# Shaping a minibinder for an Rrf2 family regulator

The target is an Rrf2 family transcriptional regulator, possibly just one domain of the protein.

Target sequence: MLSQKTRYAIRALQHLADRYRQGPVPLNEIATRQNIPSKFLTVILSELSREGLVATQRGRDGGYWLALAPVDISYGDIVRLTRGSLALTPCASRFAHESCTNCLPESECRLHRVMLRVRDETAKVLDSISLAEPFAAMDEA

The binder is a helical minibinder of 76 residues.

Starting sequence: GRERERERERERENERLYRELERRLDELARRFRPDRYPRQAARVRLIRNALEDGAPDREDLELLGRRIDRLARSVQ

Predicted starting complex, target first:
């Protein structure tokens, strides 16, 4: 299940993508338009800035904007940065791998094989869709 | 059988492609040092995370290759 942080990060980034190259976007605009609590949004945008996806400027005319073009940020990228992996179970995560409590050996665990397949198919979908994807094209899919 | 042999052959081909993409990302990482090219460095990191997350099949590797190609051409 996607976390609240990941869902809000996606909506905030979609808002910034819609405003790409149109100047800094004030925090309050994002919070209001996307219905995100301002304190939580501040934390999320700070993290995205540390990861190089968002830039910010202080002052009256300041705000937030995408540091990368929307076409260069996939939904898979966002989920990995905010959740850590596309895998549904730790044993299916390659770079954050953990065996589950009381697991069978991975070579004998059919659940492990199922979860690897789920991760791979999830990645295929989410890595193929960028923030540049328009709503109309997504409706057609 | 023949199906197992074909599967092993596809796996070896995918492994070679995976390693080629890794080499290309390493080259781009050396070119796009974060202190001078923070945007390009961030893109290298995003692509590497996607490459390392899971067991990419041929289609996934081709997509990642296209992202790498686009990044290599972005000389700004």
């Amino acid at each position: 299940m996607l976390s609240q942080k990941t869902r809000y990060a996606i909506r905030a980034l979609q808002h910034l993508a819609d405003r790409y190259r149109q100047g800094p976007v004030p925090l309050n605009e994002i919070a209001t338009r996307q219905n995100i609590p301002s304190k939580f949004l501040t934390v999320i945008l700070s993290e995205l800035s540390r990861e190089g996806l968002v830039a910010t400027q202080r002052g009256r005319d300041g705000g937030y904007w995408l540091a990368l073009a929307p076409v260069d940020i996939s939904y898979g990228d966002i989920v990995r940065l905010t959740r850590g992996s596309l895998a549904l179970t730790p044993c299916a995560s390659r770079f954050a791998h953990e065996s589950c409590t009381n697991c069978l050996p991975e070579s004998e665990c059919r659940l492990h094989r199922v979860m690897l397949r789920v991760r791979d198919e999830t990645a295929k979908v989410l890595d193929s869709i960028s923030l540049a994807e328009p709503f109309a094209a997504m409706d057609e899919a | 059988g023949r199906e197992r042999e074909r599967e092993r052959e596809r796996e070896r081909e995918n492994e070679r492609l995976y390693r080629e993409l890794e080499r290309r990302l390493d080259e781009l990482a050396r070119r796009f040092r974060p202190d001078r090219y923070p945007r390009q460095a961030a893109r290298v990191r995003l692509i590497r995370n996607a490459l390392e997350d899971g067991a990419p099949d041929r289609e996934d590797l081709e997509l990642l290759g296209r992202r790498i190609d686009r990044l290599a051409r972005s000389v700004q």

The target's site includes nonpolar L53, L68, L81 and F95, acidic E51, D72 and D77, basic R80 and R94, and a helical stretch from R119 to S128. The binder meets it mainly through helix 2, helix 3 and the loop between them.

Every structure and binding outcome here is computed rather than measured. Each round makes replacements in the parent sequence, the best binder up to that point.

## Round 1: R43Y

How does R43Y compare with the parent sequence?

Prediction: It probably binds about as well.

On binder helix 2, R43 rests against target L68 and D72 and forms a salt bridge with D72. Tyrosine keeps the packing and hydrogen-bonds to target D72 and the A69 backbone. A positive charge seems unnecessary here. The parent sequence stands.

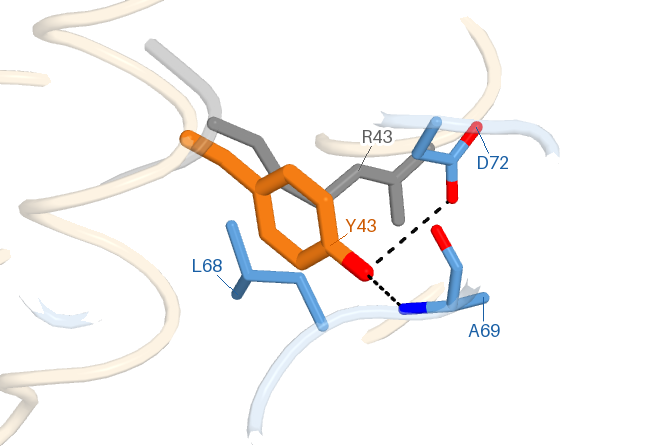
R43Y beside target L68, A69 and D72, with the old side chain gray, the new one orange and target residues blue. Dashes in these pictures mark polar contacts in a single prediction; the description keeps to bonds found in a majority of the models.

## Round 2: A42R+A55R

Would A42R+A55R be a gain or a loss for binding?

Prediction: Neither one.

Binder A42, on helix 2, lies against target G52 and L68. Arginine instead touches target E51 and hydrogen-bonds to the R50 backbone. In the binder's loop, R55 leans on target D120, where A55 makes a backbone hydrogen bond. Binder L46 also loses touch with target L53. Gains and losses may cancel, and neither replacement is kept.

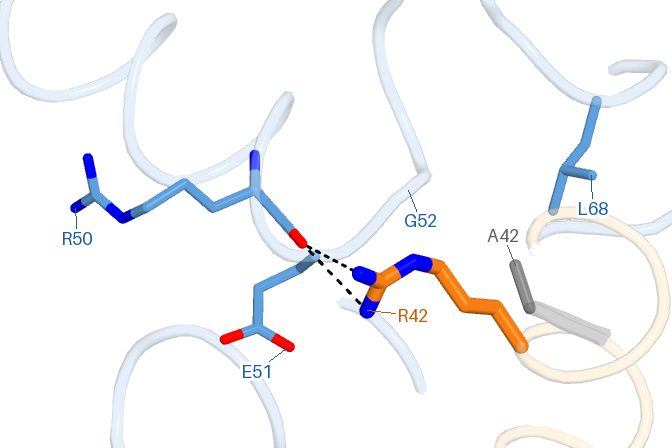
A42R with target R50, E51, G52 and L68.

## Round 3: A42K+R70N

If you tried A42K+R70N, what would you anticipate?

Prediction: A decline in binding.

Binder K42 gains a salt bridge with target E51 but leaves L68. On helix 3, binder R70 gives up its salt bridge with target D72, and the shorter, neutral asparagine finds no lasting partner. That loss is a plausible cause, though the pair does not isolate it. Both are dropped.

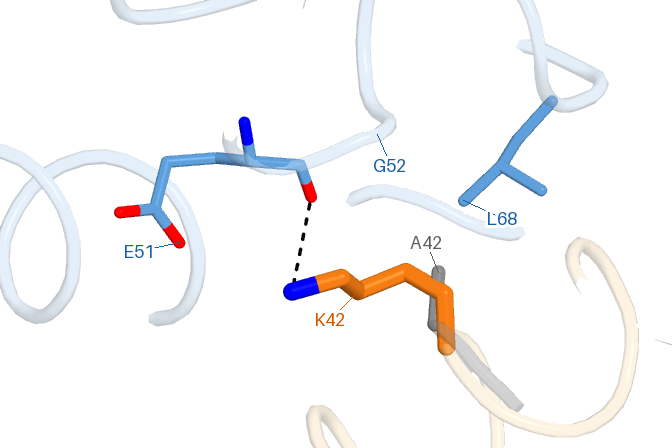
A42K with target E51, G52 and L68.

## Round 4: L46N

How should L46N rank against the parent sequence?

Prediction: Below it in binding.

Binder L46, on helix 2, nestles against target L53, D77 and L81. Asparagine retains only D77. A small polar amide is probably a poor substitute for a greasy side chain between two leucines. L46 stays.

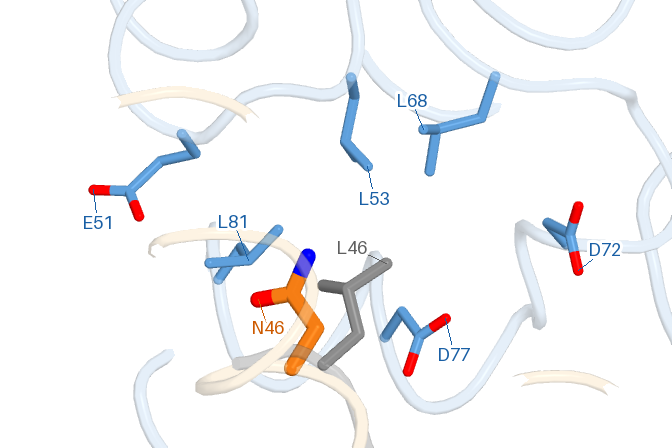
L46N among target residues including L53, D77 and L81.

## Round 5: A55P

What is your call on A55P: keep, cut or indifferent?

Prediction: Keep; binding should improve.

The backbone hydrogen bond from this binder loop position shifts from target D120 to R119. Nearby, binder E52 picks up target F95, and binder D53 picks up target S85. Proline restricts the backbone and may hold the loop in a useful shape, even though binder D57 now approaches the like-charged target E121. A55P joins the parent sequence.

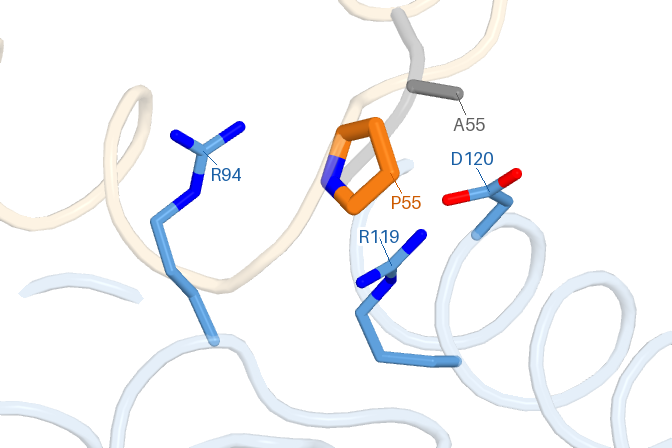
A55P with target R94, R119 and D120.

## Round 6: R43A

How does R43A compare with the parent sequence?

Prediction: It probably binds better.

Alanine still touches target L68 but gives up the salt bridge with D72. Meanwhile, binder R67 gains a hydrogen bond to the target D72 backbone. Since tyrosine at 43 makes little difference, the benefit may come from removing bulk and letting helix 3 settle. R43A is carried forward.

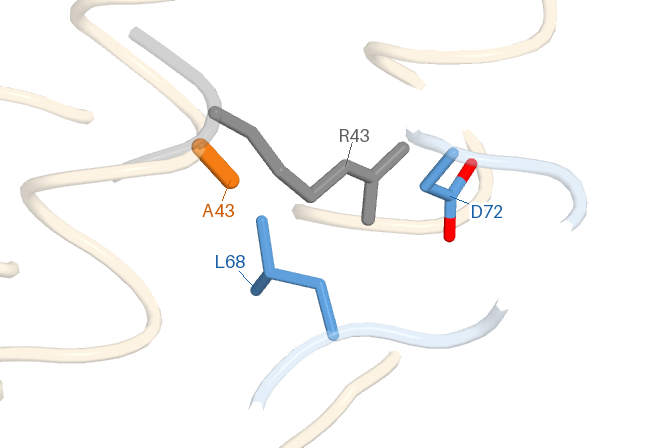
R43A with target L68 and D72.

## Round 7: L46Y+D53W

Would L46Y+D53W be a gain or a loss?

Prediction: A large loss of binding.

In the parent sequence, binder L46 fits against the target's leucines, while binder D53, also on helix 2, touches target F95 and forms salt bridges with R80 and R119. The variant cannot be placed reliably, so its contacts are unknown. Crowding by the rings or loss of the negative charge could be responsible. Both are discarded.

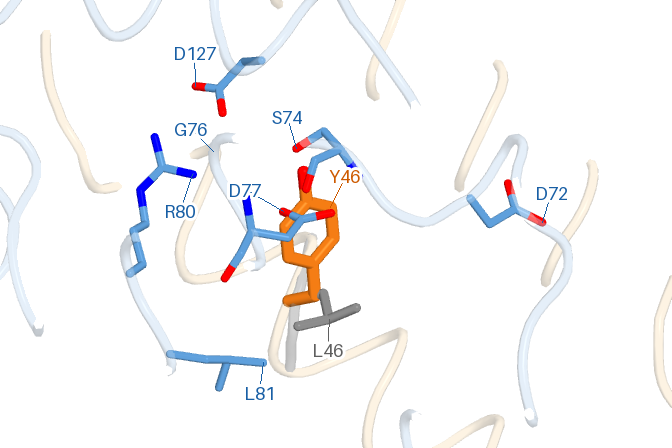
L46Y, laid onto the parent sequence's pose, near target D77, R80 and L81.

## Round 8: N49D

What would you anticipate from N49D?

Prediction: Essentially no change in binding.

Binder N49, on helix 2, lies against target F95, and the similarly shaped aspartate does the same. The added charge gains no salt bridge, which may be why it matters little. N49 remains.

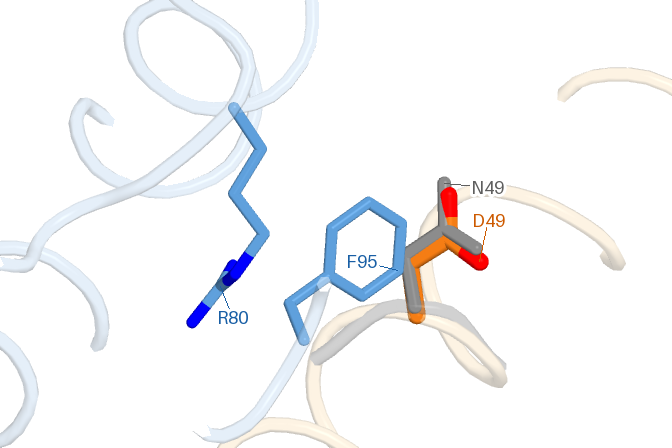
N49D with target R80 and F95.

## Round 9: L63Y+R67N

Where should L63Y+R67N rank against the parent sequence?

Prediction: Far below it in binding.

Both positions lie on binder helix 3. L63 touches target S128, while R67 forms a salt bridge with target D77 and bonds to the D72 backbone. No dependable arrangement emerges for the variant. Asparagine lacks arginine's charge and reach, and tyrosine adds bulk, so either could be at fault. Neither is retained.

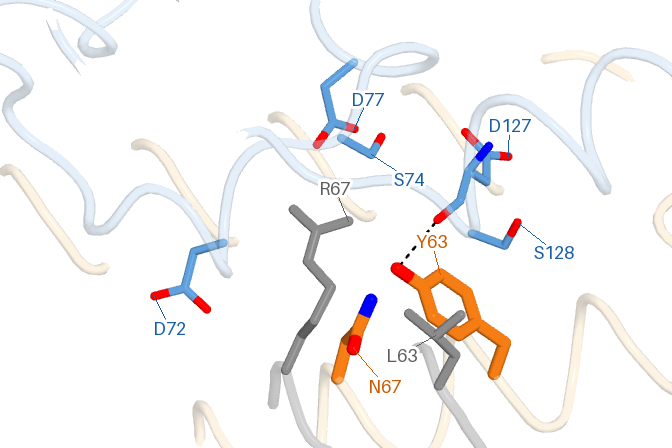
L63Y+R67N with target D72, S74, D77, D127 and S128.

## Round 10: E22Q

Keep, cut or indifferent on E22Q?

Prediction: Indifferent; binding looks flat.

Position 22 is on binder helix 1, and neither glutamate nor glutamine makes a lasting contact with the target. Removing a charge away from the interface apparently matters little. The parent sequence is unchanged.

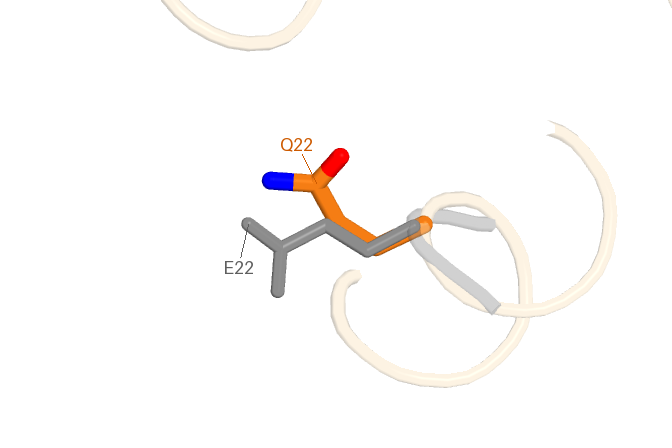
E22Q, with no target residue close enough to be drawn.

## Round 11: R67H

How does R67H measure up to the parent sequence?

Prediction: It probably binds far less well.

This time binder R67 changes alone, and the complex can no longer be modelled with confidence. Histidine is shorter and mostly neutral, so it presumably cannot both pair with target D77 and reach the D72 backbone. Losing this arginine could also suffice to explain round 9. R67 stays.

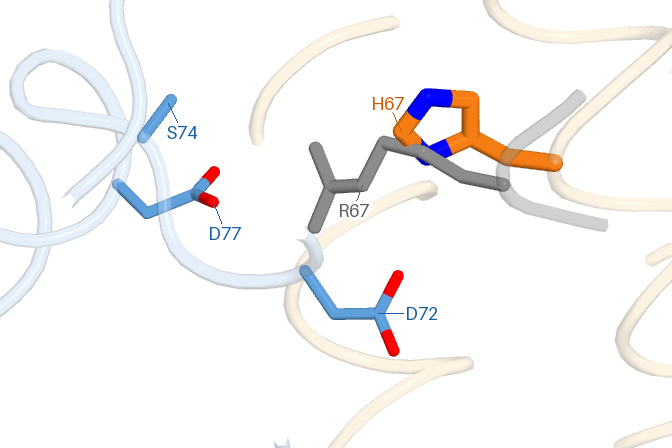
R67H with target D72, S74 and D77.

## Round 12: A42V+L63Q

Is A42V+L63Q a gain or a loss?

Prediction: A loss of binding.

Binder V42 touches target G52, just as alanine does. Binder Q63 keeps leucine's contact with target S128 and adds a hydrogen bond to the D127 backbone. These contacts do not explain the decline. Valine's weaker preference for helices or glutamine's polarity might contribute. The pair is set aside.

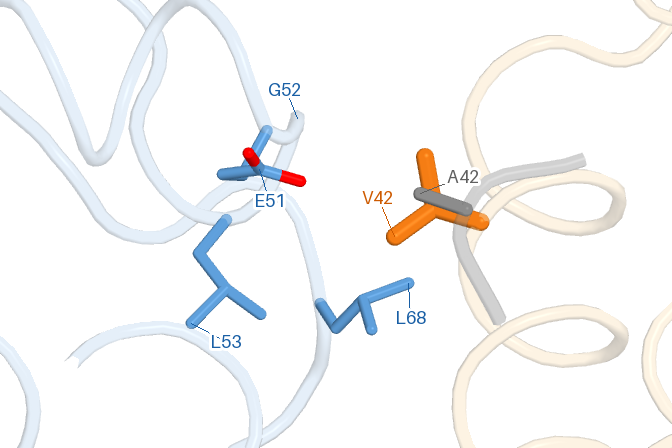
A42V with target E51, G52, L53 and L68.

## Round 13: D60Y+L63M

If you tried D60Y+L63M, what would you expect?

Prediction: An improvement in binding.

On binder helix 3, D60 forms a salt bridge with target K124. Tyrosine instead lies along target A123, K124 and D127, and hydrogen-bonds to D127. At binder position 63, methionine touches target D127 where leucine touches S128. Binder R70 also gains a bond to the target V71 backbone. Broader packing on the target helix may outweigh the lost salt bridge, but the credit belongs to the pair. Both enter the parent sequence.

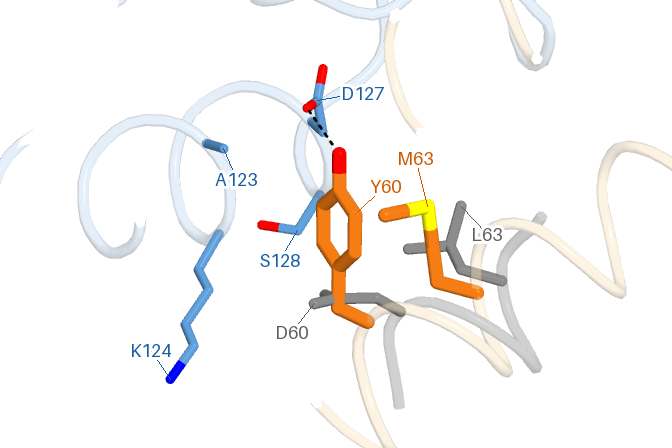
D60Y+L63M with target A123, K124, D127 and S128.

## Round 14: E62R+M63Y

How should E62R+M63Y rank against the parent sequence?

Prediction: Far below it in binding.

Binder position 62, on helix 3, has no lasting target contact with either side chain. Binder Y63 keeps methionine's contact with target D127 and bonds to its backbone, but binder R70 loses its hold on target V71. The ring may displace helix 3, although the charge reversal at 62 could also matter. Both are rejected.

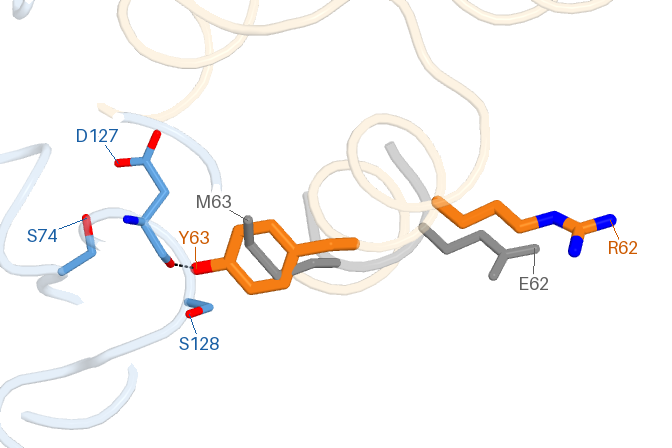
E62R+M63Y with target S74, D127 and S128.

## Round 15: R70Q

What is your call on R70Q?

Prediction: Cut; binding should worsen sharply.

Binder R70 rests on target V71, hydrogen-bonds to its backbone and forms a salt bridge with D72. Glutamine only grazes D72. This single replacement suggests that arginine's length and charge anchor this end of helix 3, consistent with round 3. R70 stays.

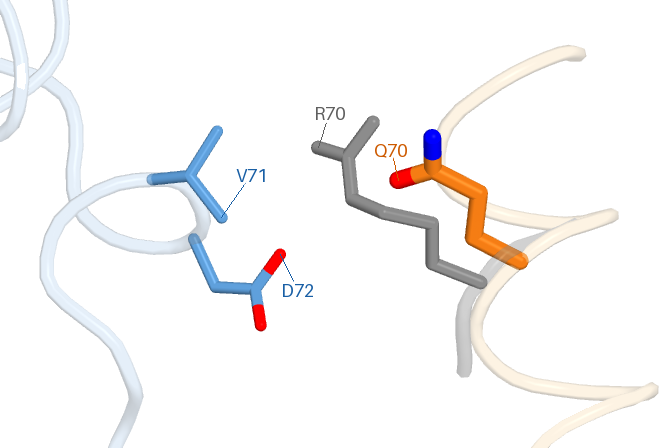
R70Q with target V71 and D72.

## Round 16: D53A+R70Y

How does D53A+R70Y compare with the parent sequence?

Prediction: It probably binds much more weakly.

Binder D53 forms a salt bridge with target R80, touches L86 and F95, and makes a backbone hydrogen bond to R119. Alanine merely brushes that region. Binder Y70 still lies against target V71 and D72, but without arginine's hydrogen bond or salt bridge. Charge pairing disappears at both positions, so the blame cannot be divided. Neither replacement is kept.

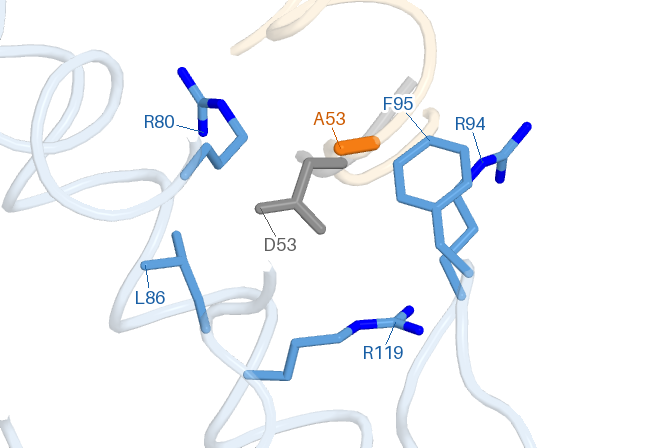
D53A with target R80, L86, R94, F95 and R119.

## Round 17: E52P

Would E52P be a gain or a loss?

Prediction: A loss of binding.

Binder E52 only skims target R94 and F95, and proline skims R94 alone. The larger changes are nearby: binder N49 and L51 gain backbone hydrogen bonds to the target, while binder D53 loses target L86 and its salt bridge with R80. Proline probably distorts the end of helix 2 and pulls D53 out of place. E52 remains.

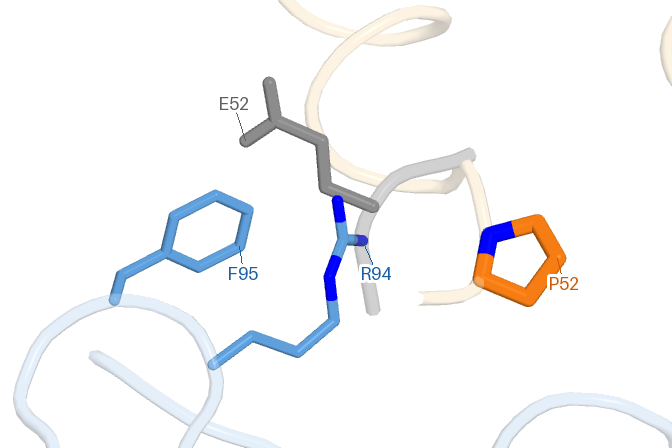
E52P with target R94 and F95.

## What this target wants from a binder

The best design comes from round 13 and carries R43A+A55P+D60Y+L63M. It is predicted to bind far better than the starting design, with a confidently modelled interface.

Final sequence: GRERERERERERENERLYRELERRLDELARRFRPDRYPRQAAAVRLIRNALEDGPPDREYLEMLGRRIDRLARSVQ

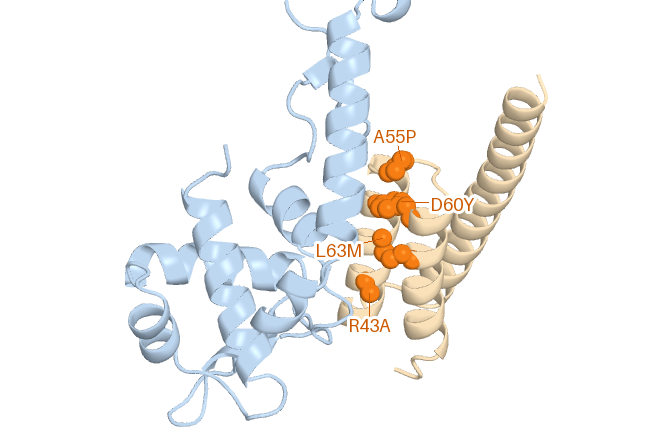
The whole final complex, with the target pale blue, the binder pale orange and side chains that differ from the start as orange spheres.

The predictions favor long, positive side chains on binder helix 3: R67 for target D77 and the D72 backbone, and R70 for target V71 and D72. On helix 2, they favor nonpolar L46 against target L53 and L81, and small A43 against target L68. Acidic binder D53 opposite target R80 also appears valuable, though it is only ever replaced as part of a pair.

They further favor proline at binder loop position 55, and binder Y60 together with M63 along the target helix bearing K124 and D127. Binder positions 22 and 49 tolerate the acid and amide swaps tried.

The predictions argue against trading binder R67 or R70 for shorter, neutral residues, putting a small polar side chain at 46, or placing proline at 52. Tyrosine at 46 or 63 also looks risky, on evidence from paired replacements only.